# Tuning a minibinder against bacterial NusB

A phenylalanine at the end of a helix offers a broad, greasy landmark on the bacterial transcription antitermination factor NusB, with charged side chains close by. An 87-residue, three-helix minibinder was modelled against this site, and a script swapped its residues, each step building on the best design so far, called the parent sequence. All structures and binding effects here were computed, and only experiments could confirm them.

NusB target: MMKKSPSSKARRSAARLMAVQAVYQMFMNGHDSKSIVEEYLQHRSGMDVEGEEMIKPDPDLFQTLTNGVAQHRAELEKIIKAARAGREDEQKAKTELLLGAVLFCGAYELKFHQDIDFPIIISDYLEVSKAFYDGKEPALVNAVLDKVRQAVRA

Starting binder: SEEDRERVERLRAEFRAAAEEFKRAVRSGSPDESEAKRRFVDSALDLDEAEYEAAKRESGGSDNVPPGVGVGPLLEAAAWAFSRRQQ

Predicted starting complex, target first:
Amino acid sequence: MMKKSPSSKARRSAARLMAVQAVYQMFMNGHDSKSIVEEYLQHRSGMDVEGEEMIKPDPDLFQTLTNGVAQHRAELEKIIKAARAGREDEQKAKTELLLGAVLFCGAYELKFHQDIDFPIIISDYLEVSKAFYDGKEPALVNAVLDKVRQAVRA
Amino acid sequence: SEEDRERVERLRAEFRAAAEEFKRAVRSGSPDESEAKRRFVDSALDLDEAEYEAAKRESGGSDNVPPGVGVGPLLEAAAWAFSRRQQ
């Protein structure tokens, strides 16, 4: 069967996954977003897994998300903290950092990509979180991002 | 340091074992797949941290750690898990 080019939707979903990983690295290591974006675009985009070629992420969306989260980190943190009120569970510190990266990317898009319908944004970040976890974490992501949507998309 | 190297090697072995366990669970349709995924992801996070901390101690600070250090295991785990969900 001949392989078709990935859809724009598929490339954007891959970009969201890669941006979450880049933001996690930024939170873990403290490196600036420009350096992280350069590393990922030069060395990690289109990475093969088990001999299967991964969908190449949309590079513009990836850069926008990673740099945008860095530029708006303090504002997004306030929005997320308010949306998470009463939802603080004890988590492994590294798990909390990774979930934070998902929430920051999702909150960024809900606030700044208002031309994209919020169910599309929330659904994609729910699926990204499911790449890592099947437990309570995706439900937390869904609930928190819905609260963020209520706050930023009156 | 020798302690850092030993910890990284142990965690790398644990990551490889968790990766194989998860891959087998997916291929066999095991009811343990979700738990195996959790162990795989957790081991990747632990190895990422250990590699970063070792490099930070050897280089004398976080500013001297190259941007690619301490991210490889999570990238591998996420790419494999995400690829399986897309199939």

That landmark, NusB's Phe132, lay against the binder's second and third helices. Every swap below belongs to the binder.

## The third helix and the Lys94 flank

The first step was Trp80Leu + Ala81Leu. The tryptophan had rested on NusB's Val49 and Glu50, the alanine on its Ala131. This variant's affinity probably rose above the starting design's, and it became the parent sequence. Position 80 lost steady contact, while the binder's Leu81 reached target Phe132 as well as Ala131. Fuller coverage of that nonpolar patch may have helped, though neither swap was tried alone.

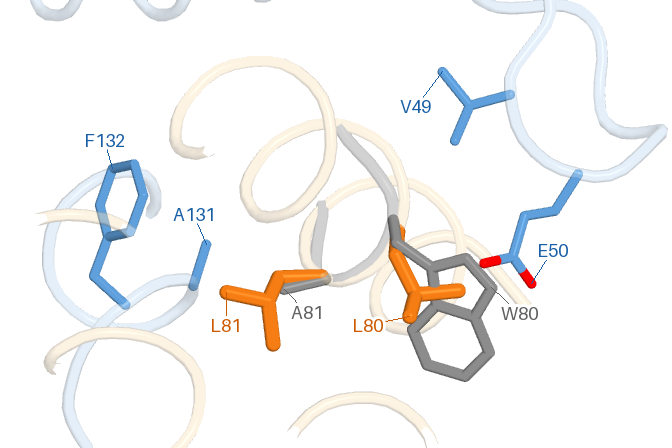
Trp80Leu + Ala81Leu beside NusB's Val49, Glu50, Ala131 and Phe132, with old side chains gray, new ones orange and target residues blue. Dashes in these pictures mark polar contacts in a single prediction; the description keeps to bonds found in a majority of the models.

Lys23Tyr + Leu45Val changed a lysine paired with NusB's Glu50 and a leucine lying against its Tyr24 and Lys94. The variant was predicted to be a far weaker binder than the parent sequence. Tyrosine still touched Glu50 but had no charge to offer, valine fell short of Tyr24, and the binder's Glu49 lost its salt bridge to Lys94. Either swap could have been responsible.

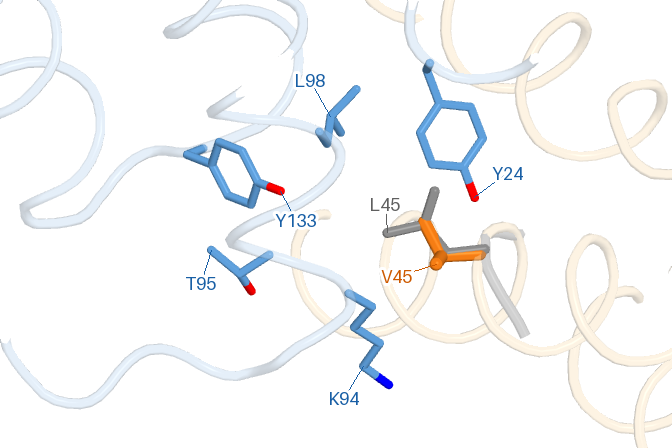
Leu45Val near NusB's Tyr24, Lys94 and Tyr133.

Glu49Asp shortened the acid that leaned on NusB's Lys94 and paired with its charge. The binder's modelled hold weakened. Aspartate kept both interactions, so the local contacts did not explain the loss, although the binder's loop slipped from target His31 and Ser35.

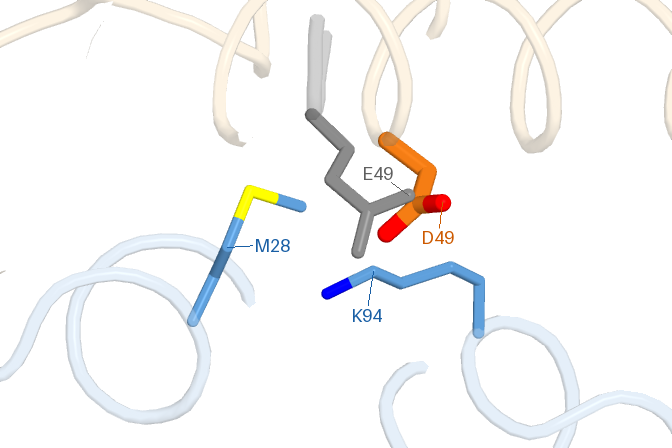
Glu49Asp with NusB's Met28 and Lys94.

Leu81Phe + Phe82Met altered the leucine over NusB's Ala131 and Phe132 and the ring against its Leu17. Affinity probably sank far below that of the parent sequence. Both replacements kept those partners, but the binder's distant Tyr52 lost its hydrogen bond to target Asn29. The new shapes may have shifted how the whole binder sat.

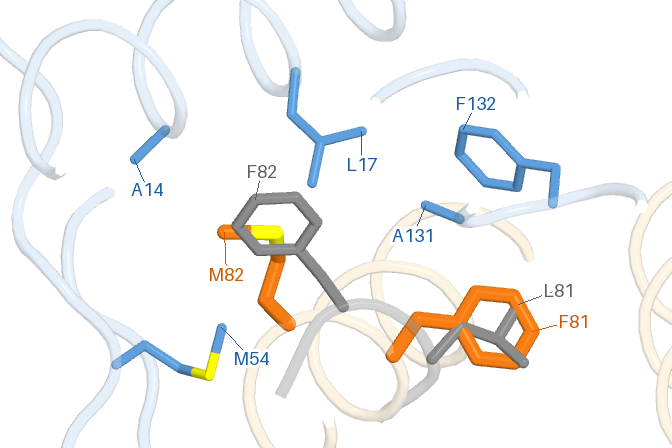
Leu81Phe + Phe82Met near NusB's Leu17, Ala131 and Phe132.

## The rim around Asn29 and His31

Tyr52Thr removed a ring that rested on NusB's Asn29 and hydrogen-bonded to its backbone. The result was a weaker binder by prediction. Threonine touched target Met28 instead, presumably because it was too short to place its hydroxyl where tyrosine had.

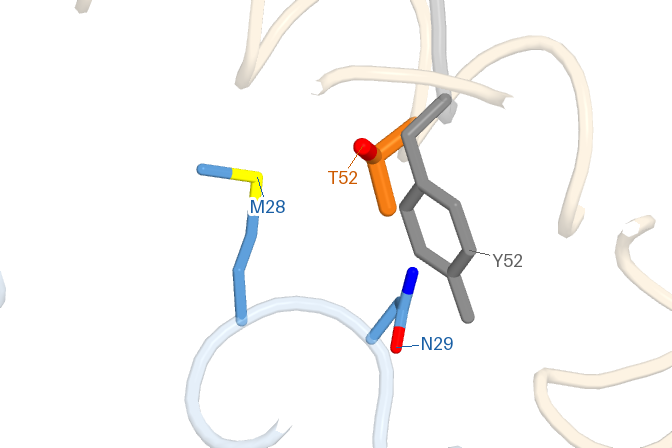
Tyr52Thr beside NusB's Met28 and Asn29.

Arg38Leu + Tyr52His changed the same tyrosine, along with an arginine that lay on NusB's Tyr133 and formed a salt bridge with its Glu137. The computed hold was much weaker. Leucine found no steady partner, and histidine touched Asn29 without the hydrogen bond. Losing polar links at separate places probably compounded the cost.

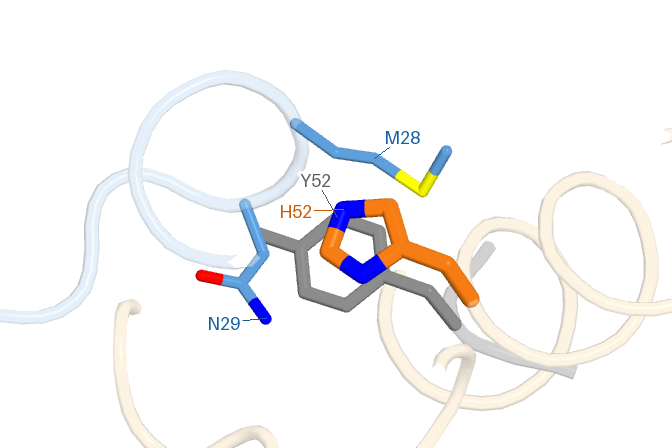
Tyr52His beside NusB's Met28 and Asn29.

Pro66Gln replaced a loop residue that only grazed NusB's His31. Affinity probably stayed level, and the parent sequence was retained. Glutamine made equally faint contact, suggesting that this side chain contributed little.

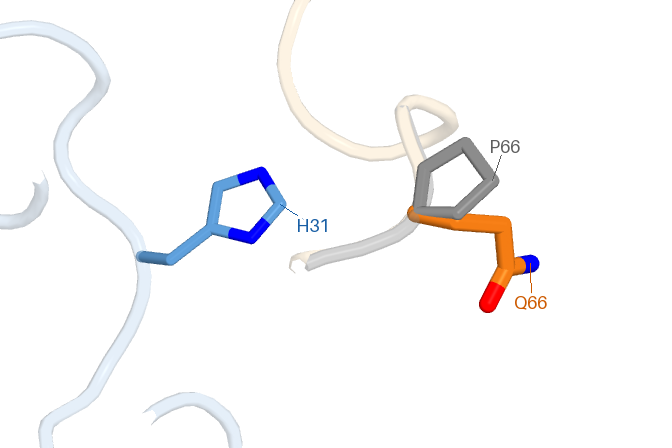
Pro66Gln next to NusB's His31.

## Around Gln21 and Phe132

Ala78Ser added a hydroxyl to a side chain tucked against NusB's Gln21 and Phe132. The variant was predicted to bind more strongly and became the parent sequence. Serine stayed against Phe132 and hydrogen-bonded to Gln21, while the binder's Phe82 picked up target Val128 and Ala131. A small polar group plausibly suited a spot shared by an amide and a ring.

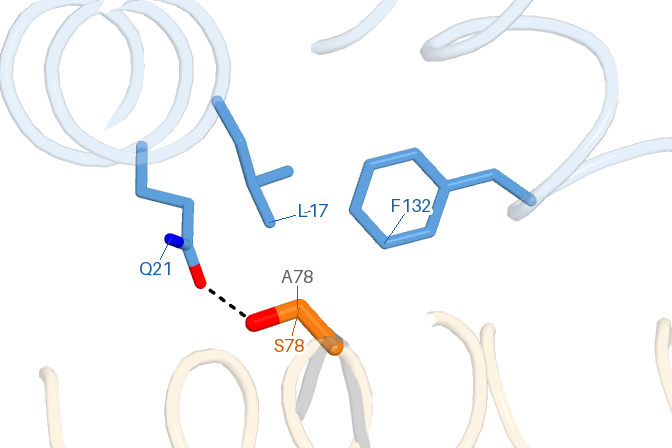
Ala78Ser among NusB's Leu17, Gln21 and Phe132.

Val71Ala + Arg85Gln trimmed a valine touching NusB's Gln25 and neutralized an arginine that paired with its Glu127 and lay over Ala131. The modelled hold loosened. The contacts with Gln25 and Ala131 survived, but the salt bridge did not. That was the likelier cause, although the smaller alanine could have contributed.

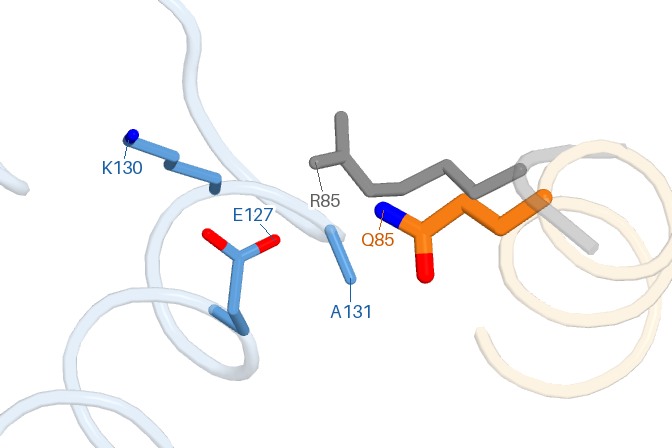
Arg85Gln near NusB's Glu127, Lys130 and Ala131.

Lys37Glu reversed the charge of a well-connected lysine, which hydrogen-bonded to the backbone of NusB's Lys130 and Ala131, lay along Phe132 and Tyr133, and paired with Asp134. Affinity probably fell far below the parent sequence's. The complex could not be modelled reliably, so no new contacts could be read. Backbone carbonyls at a helix end, with an aspartate nearby, would be expected to welcome a positive charge and repel a negative one.

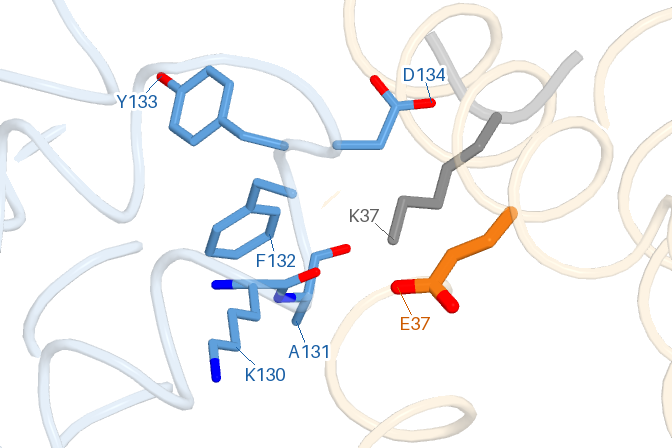
Lys37Glu beside NusB's stretch from Lys130 to Asp134.

Lys37Arg + Ser78Arg exchanged that lysine and the serine lodged against NusB's Gln21 and Phe132. This variant was a weaker predicted binder. The binder's Arg37 kept the salt bridge to target Asp134 and the bond to Ala131, but lost Lys130 and Tyr133. Its Arg78 touched target Leu17 and Gln21, giving up Phe132 and serine's hydrogen bond. Bulk at either position may have spoiled the fit.

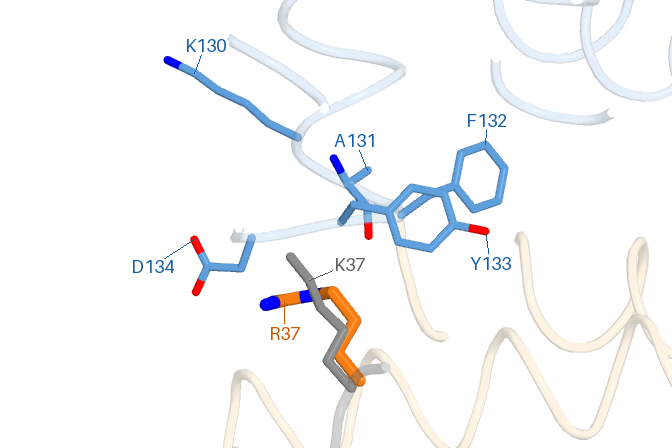
Lys37Arg beside NusB's Lys130, Ala131, Phe132 and Asp134.

## The Arg44 and Tyr133 sides

Leu75Ala cut back a leucine resting on NusB's Gln21, Tyr40 and Arg44. The computed hold was essentially unchanged, and the parent sequence stayed. Alanine merely brushed target Gln21, Arg44 and Met47, while the binder's Val71 took up Tyr40. Leucine's greasy bulk apparently added little that neighbours could not replace.

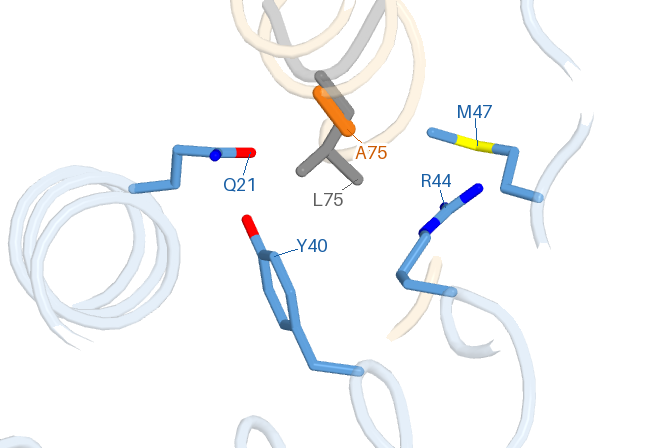
Leu75Ala near NusB's Gln21, Tyr40, Arg44 and Met47.

Leu45Tyr enlarged the residue seated against NusB's Tyr24 and Lys94. Affinity probably dropped far below that of the parent sequence. Tyrosine kept those partners, reached target Leu98 and hydrogen-bonded to Tyr133, yet the binder's Ser34, Lys37 and Arg38 all lost contacts, including the salt bridge to target Glu137. The ring may have levered the second helix out of place, a reminder that local gains can carry distant costs.

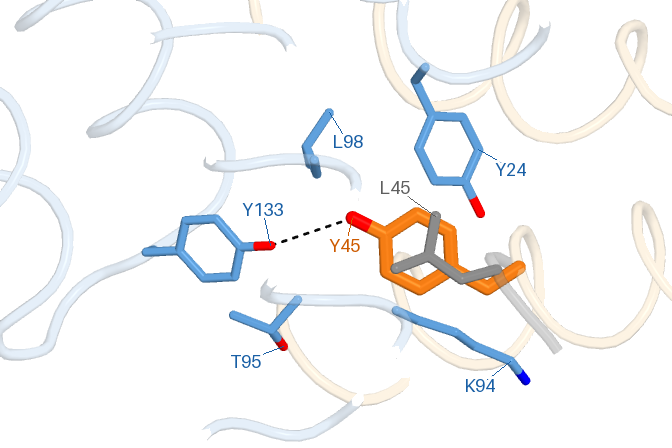
Leu45Tyr among NusB's Tyr24, Lys94, Leu98 and Tyr133.

Arg38Glu flipped the charge of the arginine that met NusB's Tyr133 and Glu137. The variant was expected to bind more weakly than the parent sequence. Glutamate left both and paired with target Lys92, apparently a poor trade. Like the earlier leucine, it could not complement Glu137.

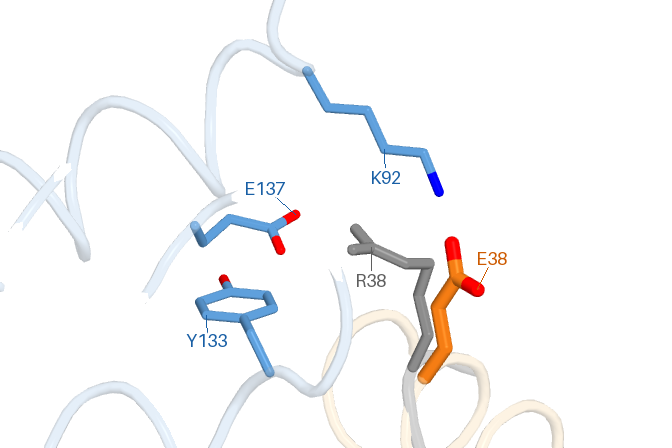
Arg38Glu near NusB's Lys92, Tyr133 and Glu137.

Leu75Gln put an amide where leucine had touched NusB's Gln21, Tyr40 and Arg44. The predicted hold strengthened, making this the parent sequence. Glutamine lay against target Arg44 and Met47 and hydrogen-bonded to both the side chain and backbone of Arg44, which neither leucine nor alanine could do. Those bonds probably explained the gain. The binder's Ser78 lost its bond to target Gln21, so that link seemed dispensable.

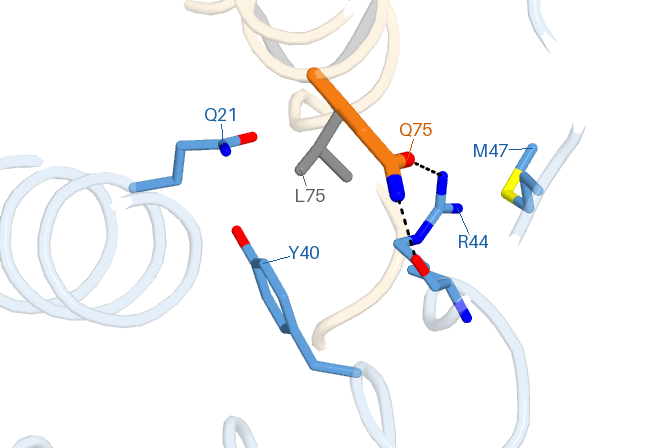
Leu75Gln near NusB's Gln21, Tyr40, Arg44 and Met47.

## Behind the interface and along the loop

Phe22Tyr + Pro73Ala changed residues with no steady contact with NusB. Affinity probably rose above the parent sequence's, and both swaps were carried forward. Neither new residue engaged the target, so contacts offered no explanation. An effect on the binder's own fold was possible.

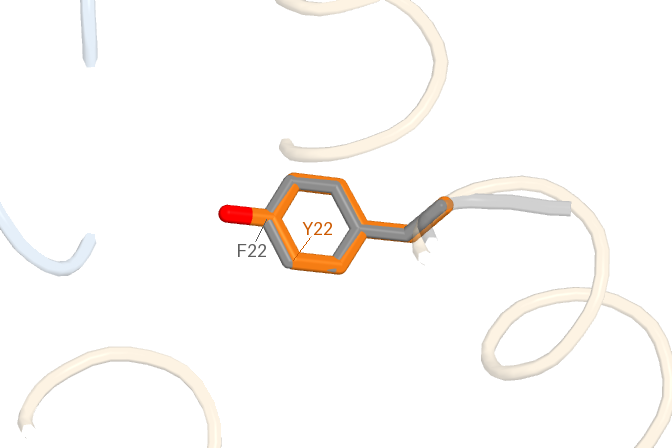
Phe22Tyr, with no NusB residue close enough to be drawn.

Gly68Arg + Ser78Leu replaced a glycine whose backbone bonded to NusB's Arg44 and the serine now touching its Leu17, Gln21 and Phe132. The variant was predicted to be a weaker binder, and was set aside. Leucine added target Ala131, while the backbone at position 68 switched to target Gln25, which the binder's Pro67 and Val71 released. Losing glycine's flexibility may have rearranged the loop, or leucine may have crowded its site.

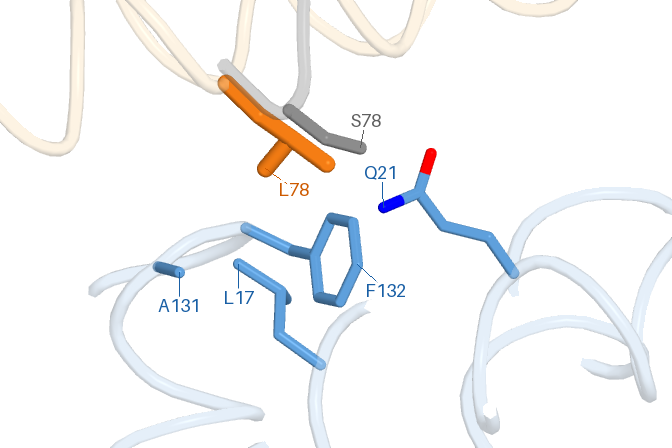
Ser78Leu among NusB's Leu17, Gln21, Ala131 and Phe132.

## What the site asks of a binder

The best design combined Phe22Tyr + Pro73Ala + Leu75Gln + Ala78Ser + Trp80Leu + Ala81Leu. Its interface was modelled with confidence, and its predicted binding was far stronger than the starting design's.

Final binder: SEEDRERVERLRAEFRAAAEEYKRAVRSGSPDESEAKRRFVDSALDLDEAEYEAAKRESGGSDNVPPGVGVGALQEASALLFSRRQQ

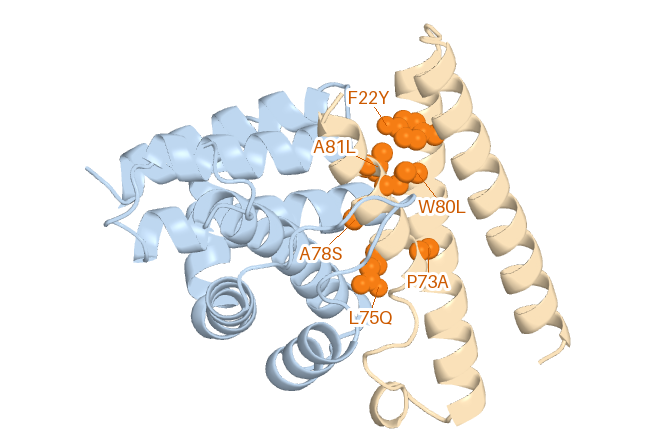
The final complex, with NusB pale blue, the binder pale orange and side chains that differ from the start shown as orange spheres.

The predictions favored a snug, mostly nonpolar centre: binder Leu45 against NusB's Tyr24 and Lys94, and a small Ser78 with Leu81 around its Phe132. Binder Val41 and Leu74 also covered that ring, but were never varied. Around this centre they favored polar side chains with the right reach: Lys37 for the target's helix end and Asp134, Arg38 for its Glu137, Glu49 for its Lys94, Tyr52 for its Asn29 backbone and Gln75 for its Arg44. Support for binder Lys23, Gly68, Phe82 and Arg85 was less direct, coming only from paired swaps.

The predictions argued against acids at binder positions 37 and 38, shorter side chains at 49 and 52, a tyrosine at 45 and, more tentatively, valine at 45 or bulk at 78 and 81.